The target was a NusG-like N-terminal domain-containing protein from Bacteroidales, modelled with this sequence: MGVDDAVGVPKKNWYVAIVNSRHEKTVGDKLQKINLESYVATQKEMRVWSNGRRKLIDRVVITGVVFVRCTETERRNIVKLPYINRFMVNRTADSGSLNRPVAVINDLEIARLKFMLGQTEHPVEINPTAFRVKDNVRVIRGSLRGLEGEIRENSDGTHTLVVSLSLLGGATVFIEPQDVEKIG

The starting design was a 63-residue minibinder: SLLEEFEFLKEEFRKKFGFEIDFENVSDDDDDDDKILGKDHDLQQLLYFRTMKRLYRRIYKGQ

Modelled complex:
């Protein structure tokens, strides 16, 4: 059996790059040109002009943020690029650590965000998850079928699906209550 | 309601981070967030702030 360096293989993580607003897509493209996986959270939004015409635009959901999947070494190198302002850090690390913790988003949470943003025309918003919600649910009908989250009833009788994204808080979107089933 | 959500988040932010934001003076340019939050703000502070800005615009600007 040959020597595997699986223990020594650098782990790739999703890091949170802070960039100038309105340049998110350009930065994403530049990172891809140097063979780095990047993700700009956008959602297609149908806009209706005064003449009744409709135009599909890509709304940036988190302005000034580009997610970058790379090793820690790659991250330290690309932070030097003129179009990367910084990488977000997690301020919870104690002073006993020799390294400052950089914010890391796990692969599953990025995948959930991509799925939500790609599957619904209802606006998705990224919020802190400070609110109390009612039940854990699974979407059983519609374009978000298979997604799991928590349901919140709004004061006007409408409902919001809340999908936890850990460090990103939660993604919220309108949902019909008949399209979900209670789990747990 | 939107107003209840906005006021709840403002109070949570004040409790968690120790200061209050005057949204009448907040720039529309997200590149200026550092002036309000500080140069070393974390992701949680940013998400609270961005959510509150969005709610403020909907409540008081009709957006």
């Amino acid at each position: 059996m040959g020597v595997d360096d699986a223990v020594g293989v650098p782990k790739k993580n999703w890091y949170v790059a802070i960039v100038n607003s309105r340049h998110e897509k350009t930065v994403g493209d530049k990172l891809q040109k140097i063979n780095l996986e990047s993700y700009v959270a956008t959602q297609k939004e149908m806009r209706v002009w005064s003449n009744g015409r409709r135009k599909l635009i890509d709304r940036v959901v988190i302005t000034g943020v580009v997610f970058v999947r790379c090793t820690e070494t790659e991250r330290r190198n690309i932070v030097k690029l003129p179009y990367i302002n910084r990488f977000m850090v997690n301020r919870t690390a104690d002073s006993g650590s020799l390294n400052r913790p950089v914010a890391v988003i796990n692969d599953l949470e990025i995948a959930r965000l991509k799925f939500m943003l790609g599957q619904t025309e209802h606006p998705v918003e990224i919020n802190p998850t400070a609110f109390r919600v009612k039940d854990n649910v699974r979407v059983i009908r519609g374009s978000l079928r298979g997604l799991e989250g928590e349901i919140r009833e709004n004061s006007d009788g409408t409902h919001t699906l809340v999908v936890s994204l850990s460090l990103l808080g939660g993604a919220t979107v309108f949902i019909e209550p008949q399209d979900v089933e209670k789990i747990g | 309601s939107l107003l209840e959500e906005f006021e709840f988040l403002k109070e949570e932010f004040r409790k968690k981070f120790g200061f209050e934001i005057d949204f009448e003076n907040v720039s529309d340019d997200d590149d200026d967030d550092d002036k309000i939050l500080g140069k070393d703000h974390d992701l949680q502070q940013l998400l609270y702030f961005r959510t509150m800005k969005r709610l403020y615009r909907r409540i008081y600007k009709g957006q």

The site combined strands and loops of the target, offering hydrophobic side chains (M88, P128, F131, L167, L168) alongside polar and charged ones (S21, T63, R86, R91, E125, N127). The binder's third helix lay against M88, L167, L168 and P128, its first helix met F131, and its acidic second helix reached S21, T63 and R86. All structures and binding effects described here were computed, and none was tested by experiment. Each variant was compared with its parent, the best design up to that point.

## Variant 1: R50K

In terms of predicted binding, R50K was an improvement over the starting design. In the third helix, arginine had hydrogen-bonded to the backbone of target T63. Lysine kept that bond and added another to the same threonine, suggesting that its compact amino group suited the spot. Elsewhere, binder L43 gained a backbone hydrogen bond with target V89, and binder Q44 settled against target R91, although binder D31 and T51 lost some contacts. This variant became the parent.

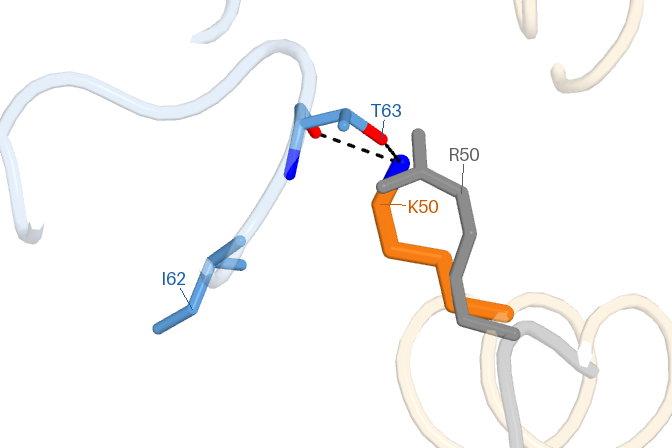
R50K beside target I62 and T63, with the old side chain in gray, the new one in orange and target residues in blue. Dashes in these pictures mark polar contacts in a single prediction; only those that persist from model to model count as bonds in the text.

## Variant 2: Y48L

What Y48L did to predicted binding was reduce it sharply. Both side chains rested on target P128 from the third helix, so the mere presence of that contact did not explain the loss. A flat aromatic ring often stacks well against proline, and branched leucine was probably a poor substitute. Binder H41 also lost touch with target M88.

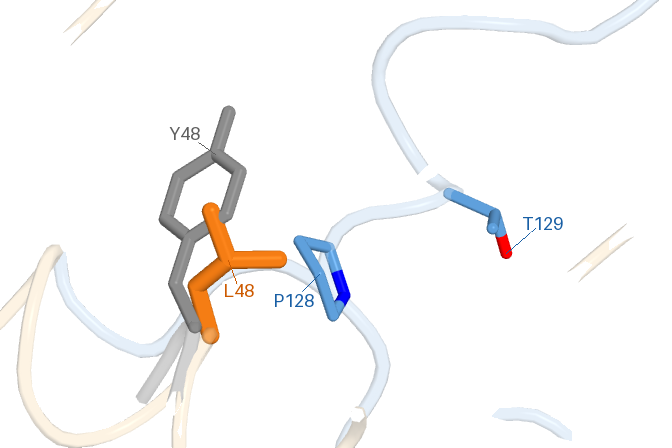
Y48L with target P128 and T129.

## Variant 3: L43Q

The binder was changed by L43Q, and what followed was a severe impairment of modelled binding. Leucine, early in the third helix, had nestled against target M88 and L167 while its backbone bonded to V89. The glutamine variant could not be placed reliably on the target. Burying a polar amide among hydrophobic side chains was the likely cost.

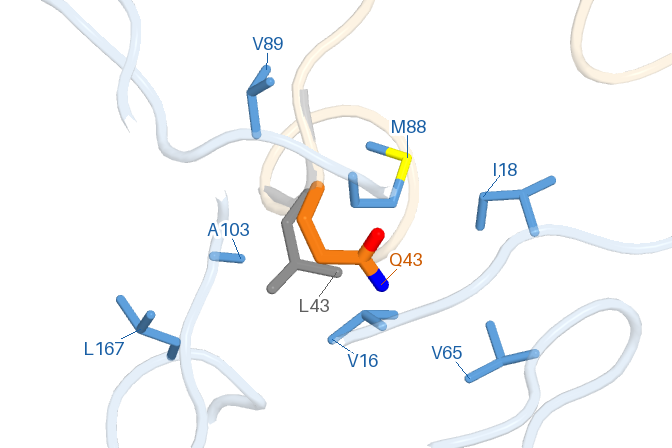
L43Q, laid onto the parent's pose, with target V16, I18, V65, M88, V89, A103 and L167.

## Variant 4: Q44D

As a result of Q44D, much predicted affinity was lost. Glutamine had lain against target R91, whereas the shorter aspartate only grazed it, and the contact between binder H41 and target M88 disappeared. No salt bridge formed, so reach appeared to matter more here than opposite charge.

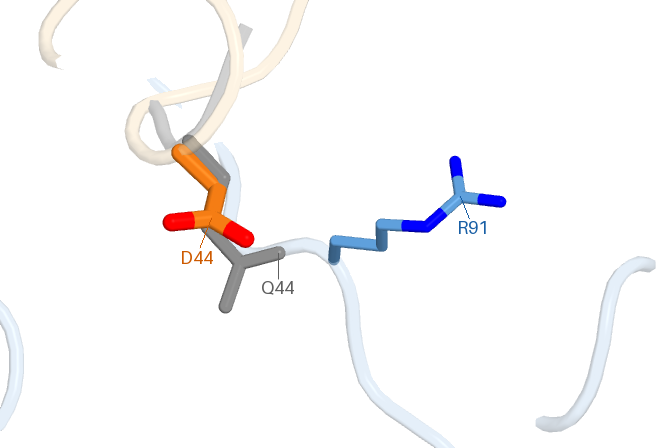
Q44D with target R91.

## Variant 5: L47F

For computed binding, L47F was a long step backward. Leucine had touched target L168 from the middle of the third helix, but with phenylalanine no dependable binding arrangement emerged. Since both residues are hydrophobic, the larger, rigid ring probably did not fit the available space.

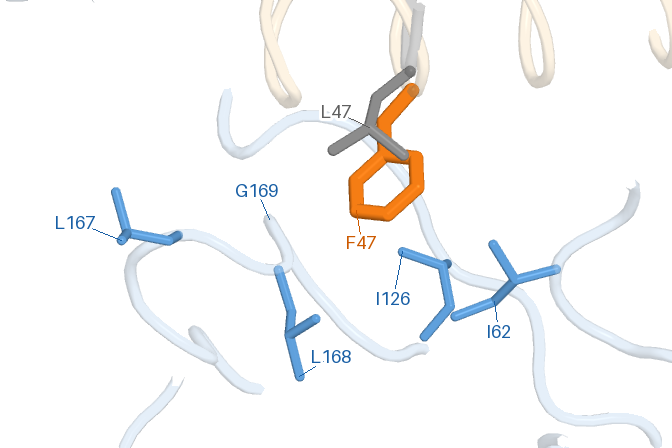
L47F with target I62, I126, L167, L168 and G169.

## Variant 6: R58Y

The R58Y variant reduced predicted binding. Arginine, near the end of the third helix, had formed a salt bridge with target E125. Tyrosine made no lasting contact with the target, consistent with a need for positive charge opposite this glutamate.

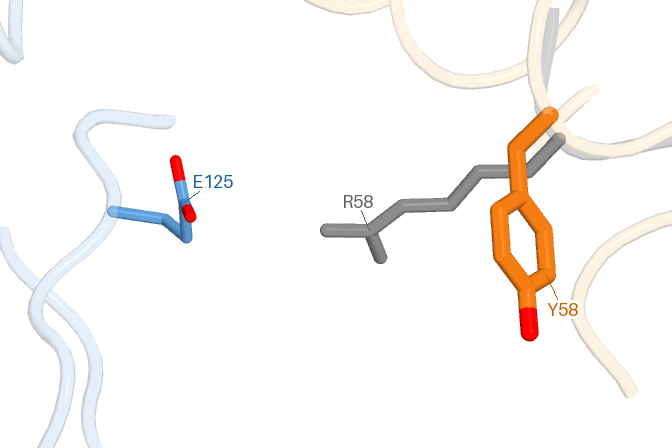
R58Y with target E125.

## Variant 7: R54F

The replacement R54F brought a severe impairment of expected binding. One helical turn before position 58, this arginine had lain along target E125, paired with its charge and hydrogen-bonded to N127. Phenylalanine could supply neither charge nor a hydrogen-bond donor, which may explain why the variant's position on the target became uncertain.

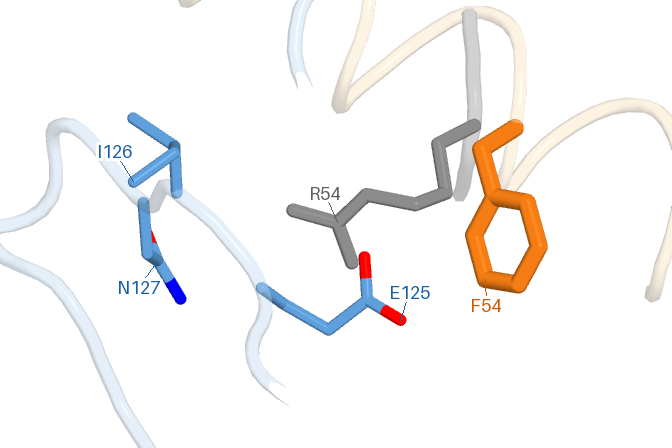
R54F with target E125, I126 and N127.

## Variant 8: L46G

With L46G, predicted affinity fell steeply. Leucine had covered target M88, and the glycine variant found no well-defined placement. Glycine both removes the side chain and tends to destabilize helices, so lost packing and a looser third helix could each have contributed.

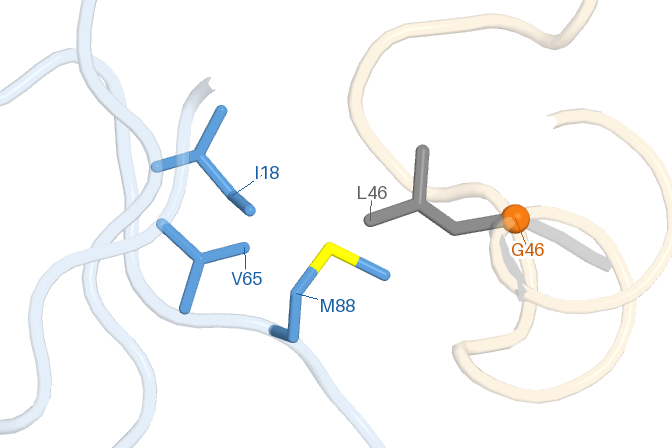
L46G, laid onto the parent's pose, with target I18, V65 and M88.

## Variant 9: R54A

In terms of modelled binding, R54A was a major step back from the parent. Alanine removed the groups that had engaged target E125 and N127, and the complex again lacked a reliable arrangement. Because a small side chain fared badly, as the bulky phenylalanine had, the missing arginine chemistry was a likelier cause than crowding.

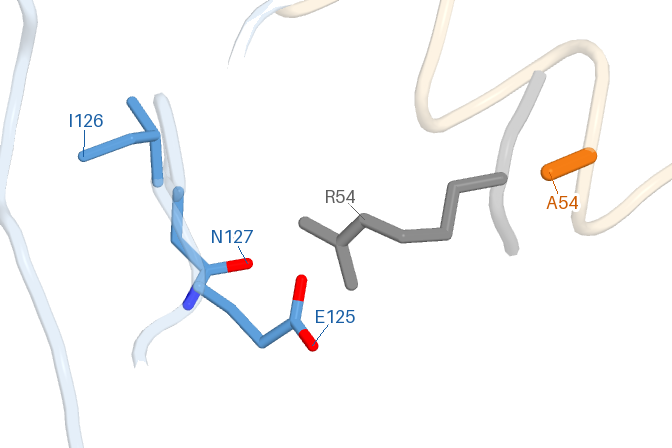
R54A with target E125, I126 and N127.

## Variant 10: D29E

What D29E did to predicted binding was essentially nothing. Aspartate, in the loop before the second helix, had made a backbone hydrogen bond to target S21, while glutamate held no steady contact. Binder D30 and D31 lost their hydrogen bonds to target T63 and S21, and binder T51 regained its bond to target N127. Either these changes balanced or the lost bonds contributed little. The parent was retained.

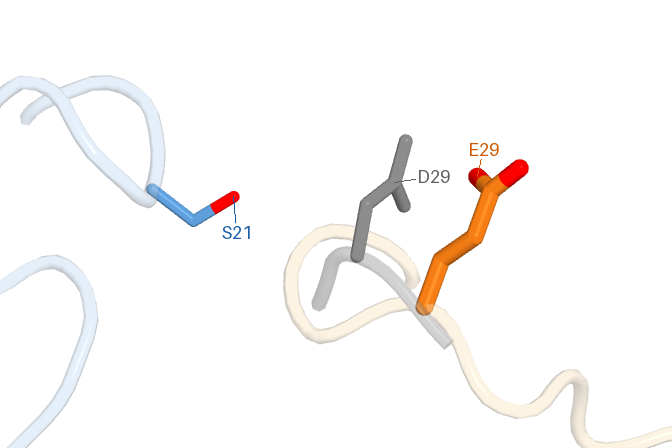
D29E with target S21.

## Variant 11: L46N

Changing the binder by L46N impaired computed binding. Asparagine still touched target M88, but binder H41 and Q44 lost their contacts with target M88 and R91, respectively, while binder D31 regained contact with target N20. Together with the larger loss from glycine, this suggested that position 46 benefited from a side chain, preferably a hydrophobic one that favors a helix.

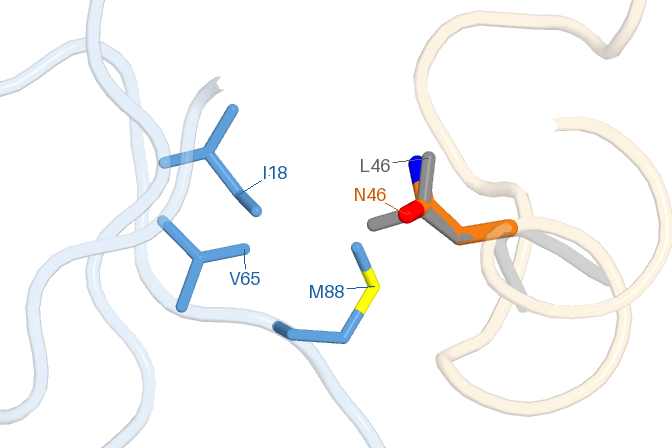
L46N with target I18, V65 and M88.

## Variant 12: D42W

As a result of D42W, predicted affinity was lost. Aspartate, in the loop leading into the third helix, had fitted against target V89, N90 and R91. Tryptophan touched V89 and R91 but not N90. Binder F17 and Q44 also parted from target R91, and binder H41 from target M88, so the large ring probably disturbed the surrounding fit.

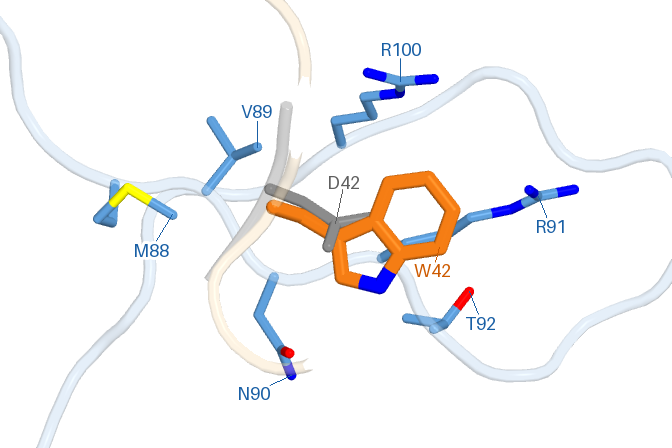
D42W with target M88, V89, N90, R91, T92 and R100.

## Variant 13: D31N

For predicted binding, D31N was a step forward. Aspartate in the second helix had hydrogen-bonded to both the backbone and the side chain of target S21. Asparagine kept the backbone bond and exchanged the other for packing against the serine. The contacts alone did not explain the gain, but a neutral amide may have been easier to bury and may have eased repulsion within this aspartate-rich stretch. The new parent carried R50K and D31N.

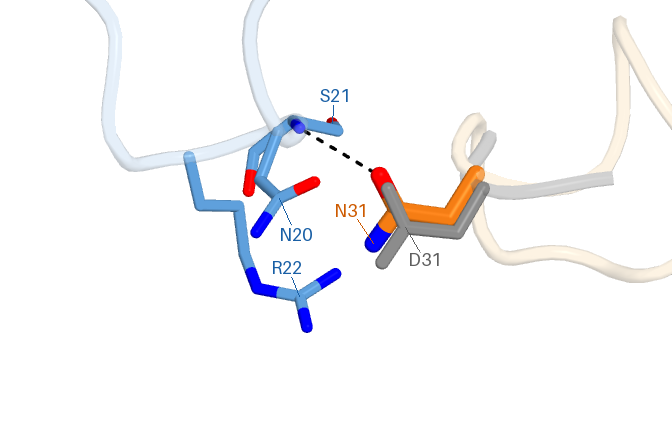
D31N with target N20, S21 and R22.

## Variant 14: K39E

The K39E variant lowered expected binding. Both lysine and glutamate, in the loop between the second and third helices, made only marginal contact with target R86. Binder D40 even gained a salt bridge with target R100, so the contacts left the loss unexplained. Reversing a charge beside so many binder aspartates may have strained the loop.

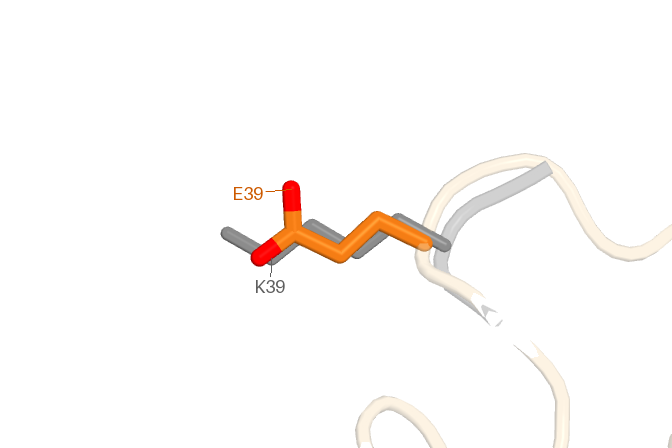
Close-up of K39E, with no target residue near enough to be drawn.

## Variant 15: L47I

The binder was changed by L47I, and what followed was an enhancement of predicted binding. Leucine had touched only target L168, whereas isoleucine also reached I126, N127 and P128. Binder L43 additionally came against target V16 and L168. Isoleucine has the same volume as leucine but branches closer to the backbone, so, given the phenylalanine result, shape rather than added bulk seemed to improve the fit. L47I joined R50K and D31N in the parent.

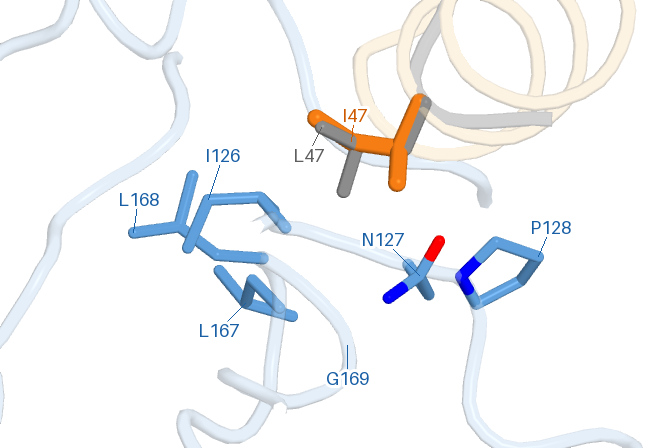
L47I with target I126, N127, P128, L167, L168 and G169.

## Variant 16: E5L

As a result of E5L, modelled affinity declined. Glutamate in the first helix had both leaned on target F131 and formed a salt bridge with R152. Leucine preserved only the F131 contact, and its greater hydrophobicity apparently did not make up for the lost charge pair. The parent was kept.

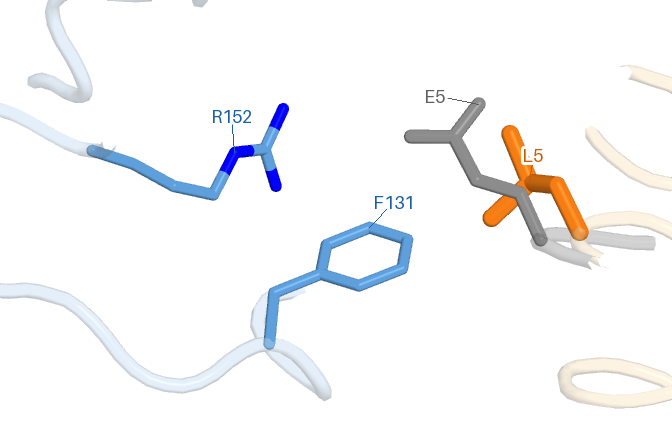
E5L with target F131 and R152.

## What the predictions favored

The best design combined R50K, D31N and L47I, and its predicted binding was far better than that of the starting design, with a confidently modelled interface. Its sequence was: SLLEEFEFLKEEFRKKFGFEIDFENVSDDDNDDDKILGKDHDLQQLIYFKTMKRLYRRIYKGQ

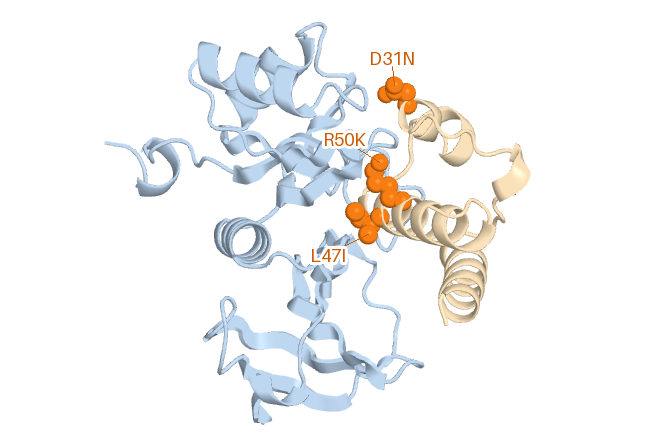
The final complex, with the target in pale blue, the binder in pale orange and the side chains that differ from the start as orange spheres.

The predictions favored a closely fitted hydrophobic face on the binder's third helix: leucine at 43 against target V16, M88, L167 and L168, leucine at 46 by M88, isoleucine at 47 between L168 and P128, and tyrosine at 48 on P128. Around this face they favored specific polar partners. Binder R54 and R58 paired with target E125, K50 bonded to target T63, and E5 paired with target R152. Binder D42 and Q44 fitted against target R91, and neutral N31 suited target S21.

The changes to avoid, by the same predictions, were polar residues at binder positions 43 and 46, glycine at 46, bulky rings at 42 and 47, and leucine in place of the ring at 48. Removing the charges at 5, 54 or 58 was also unfavorable, as was adding an acid at 39 or 44, even with a target arginine nearby.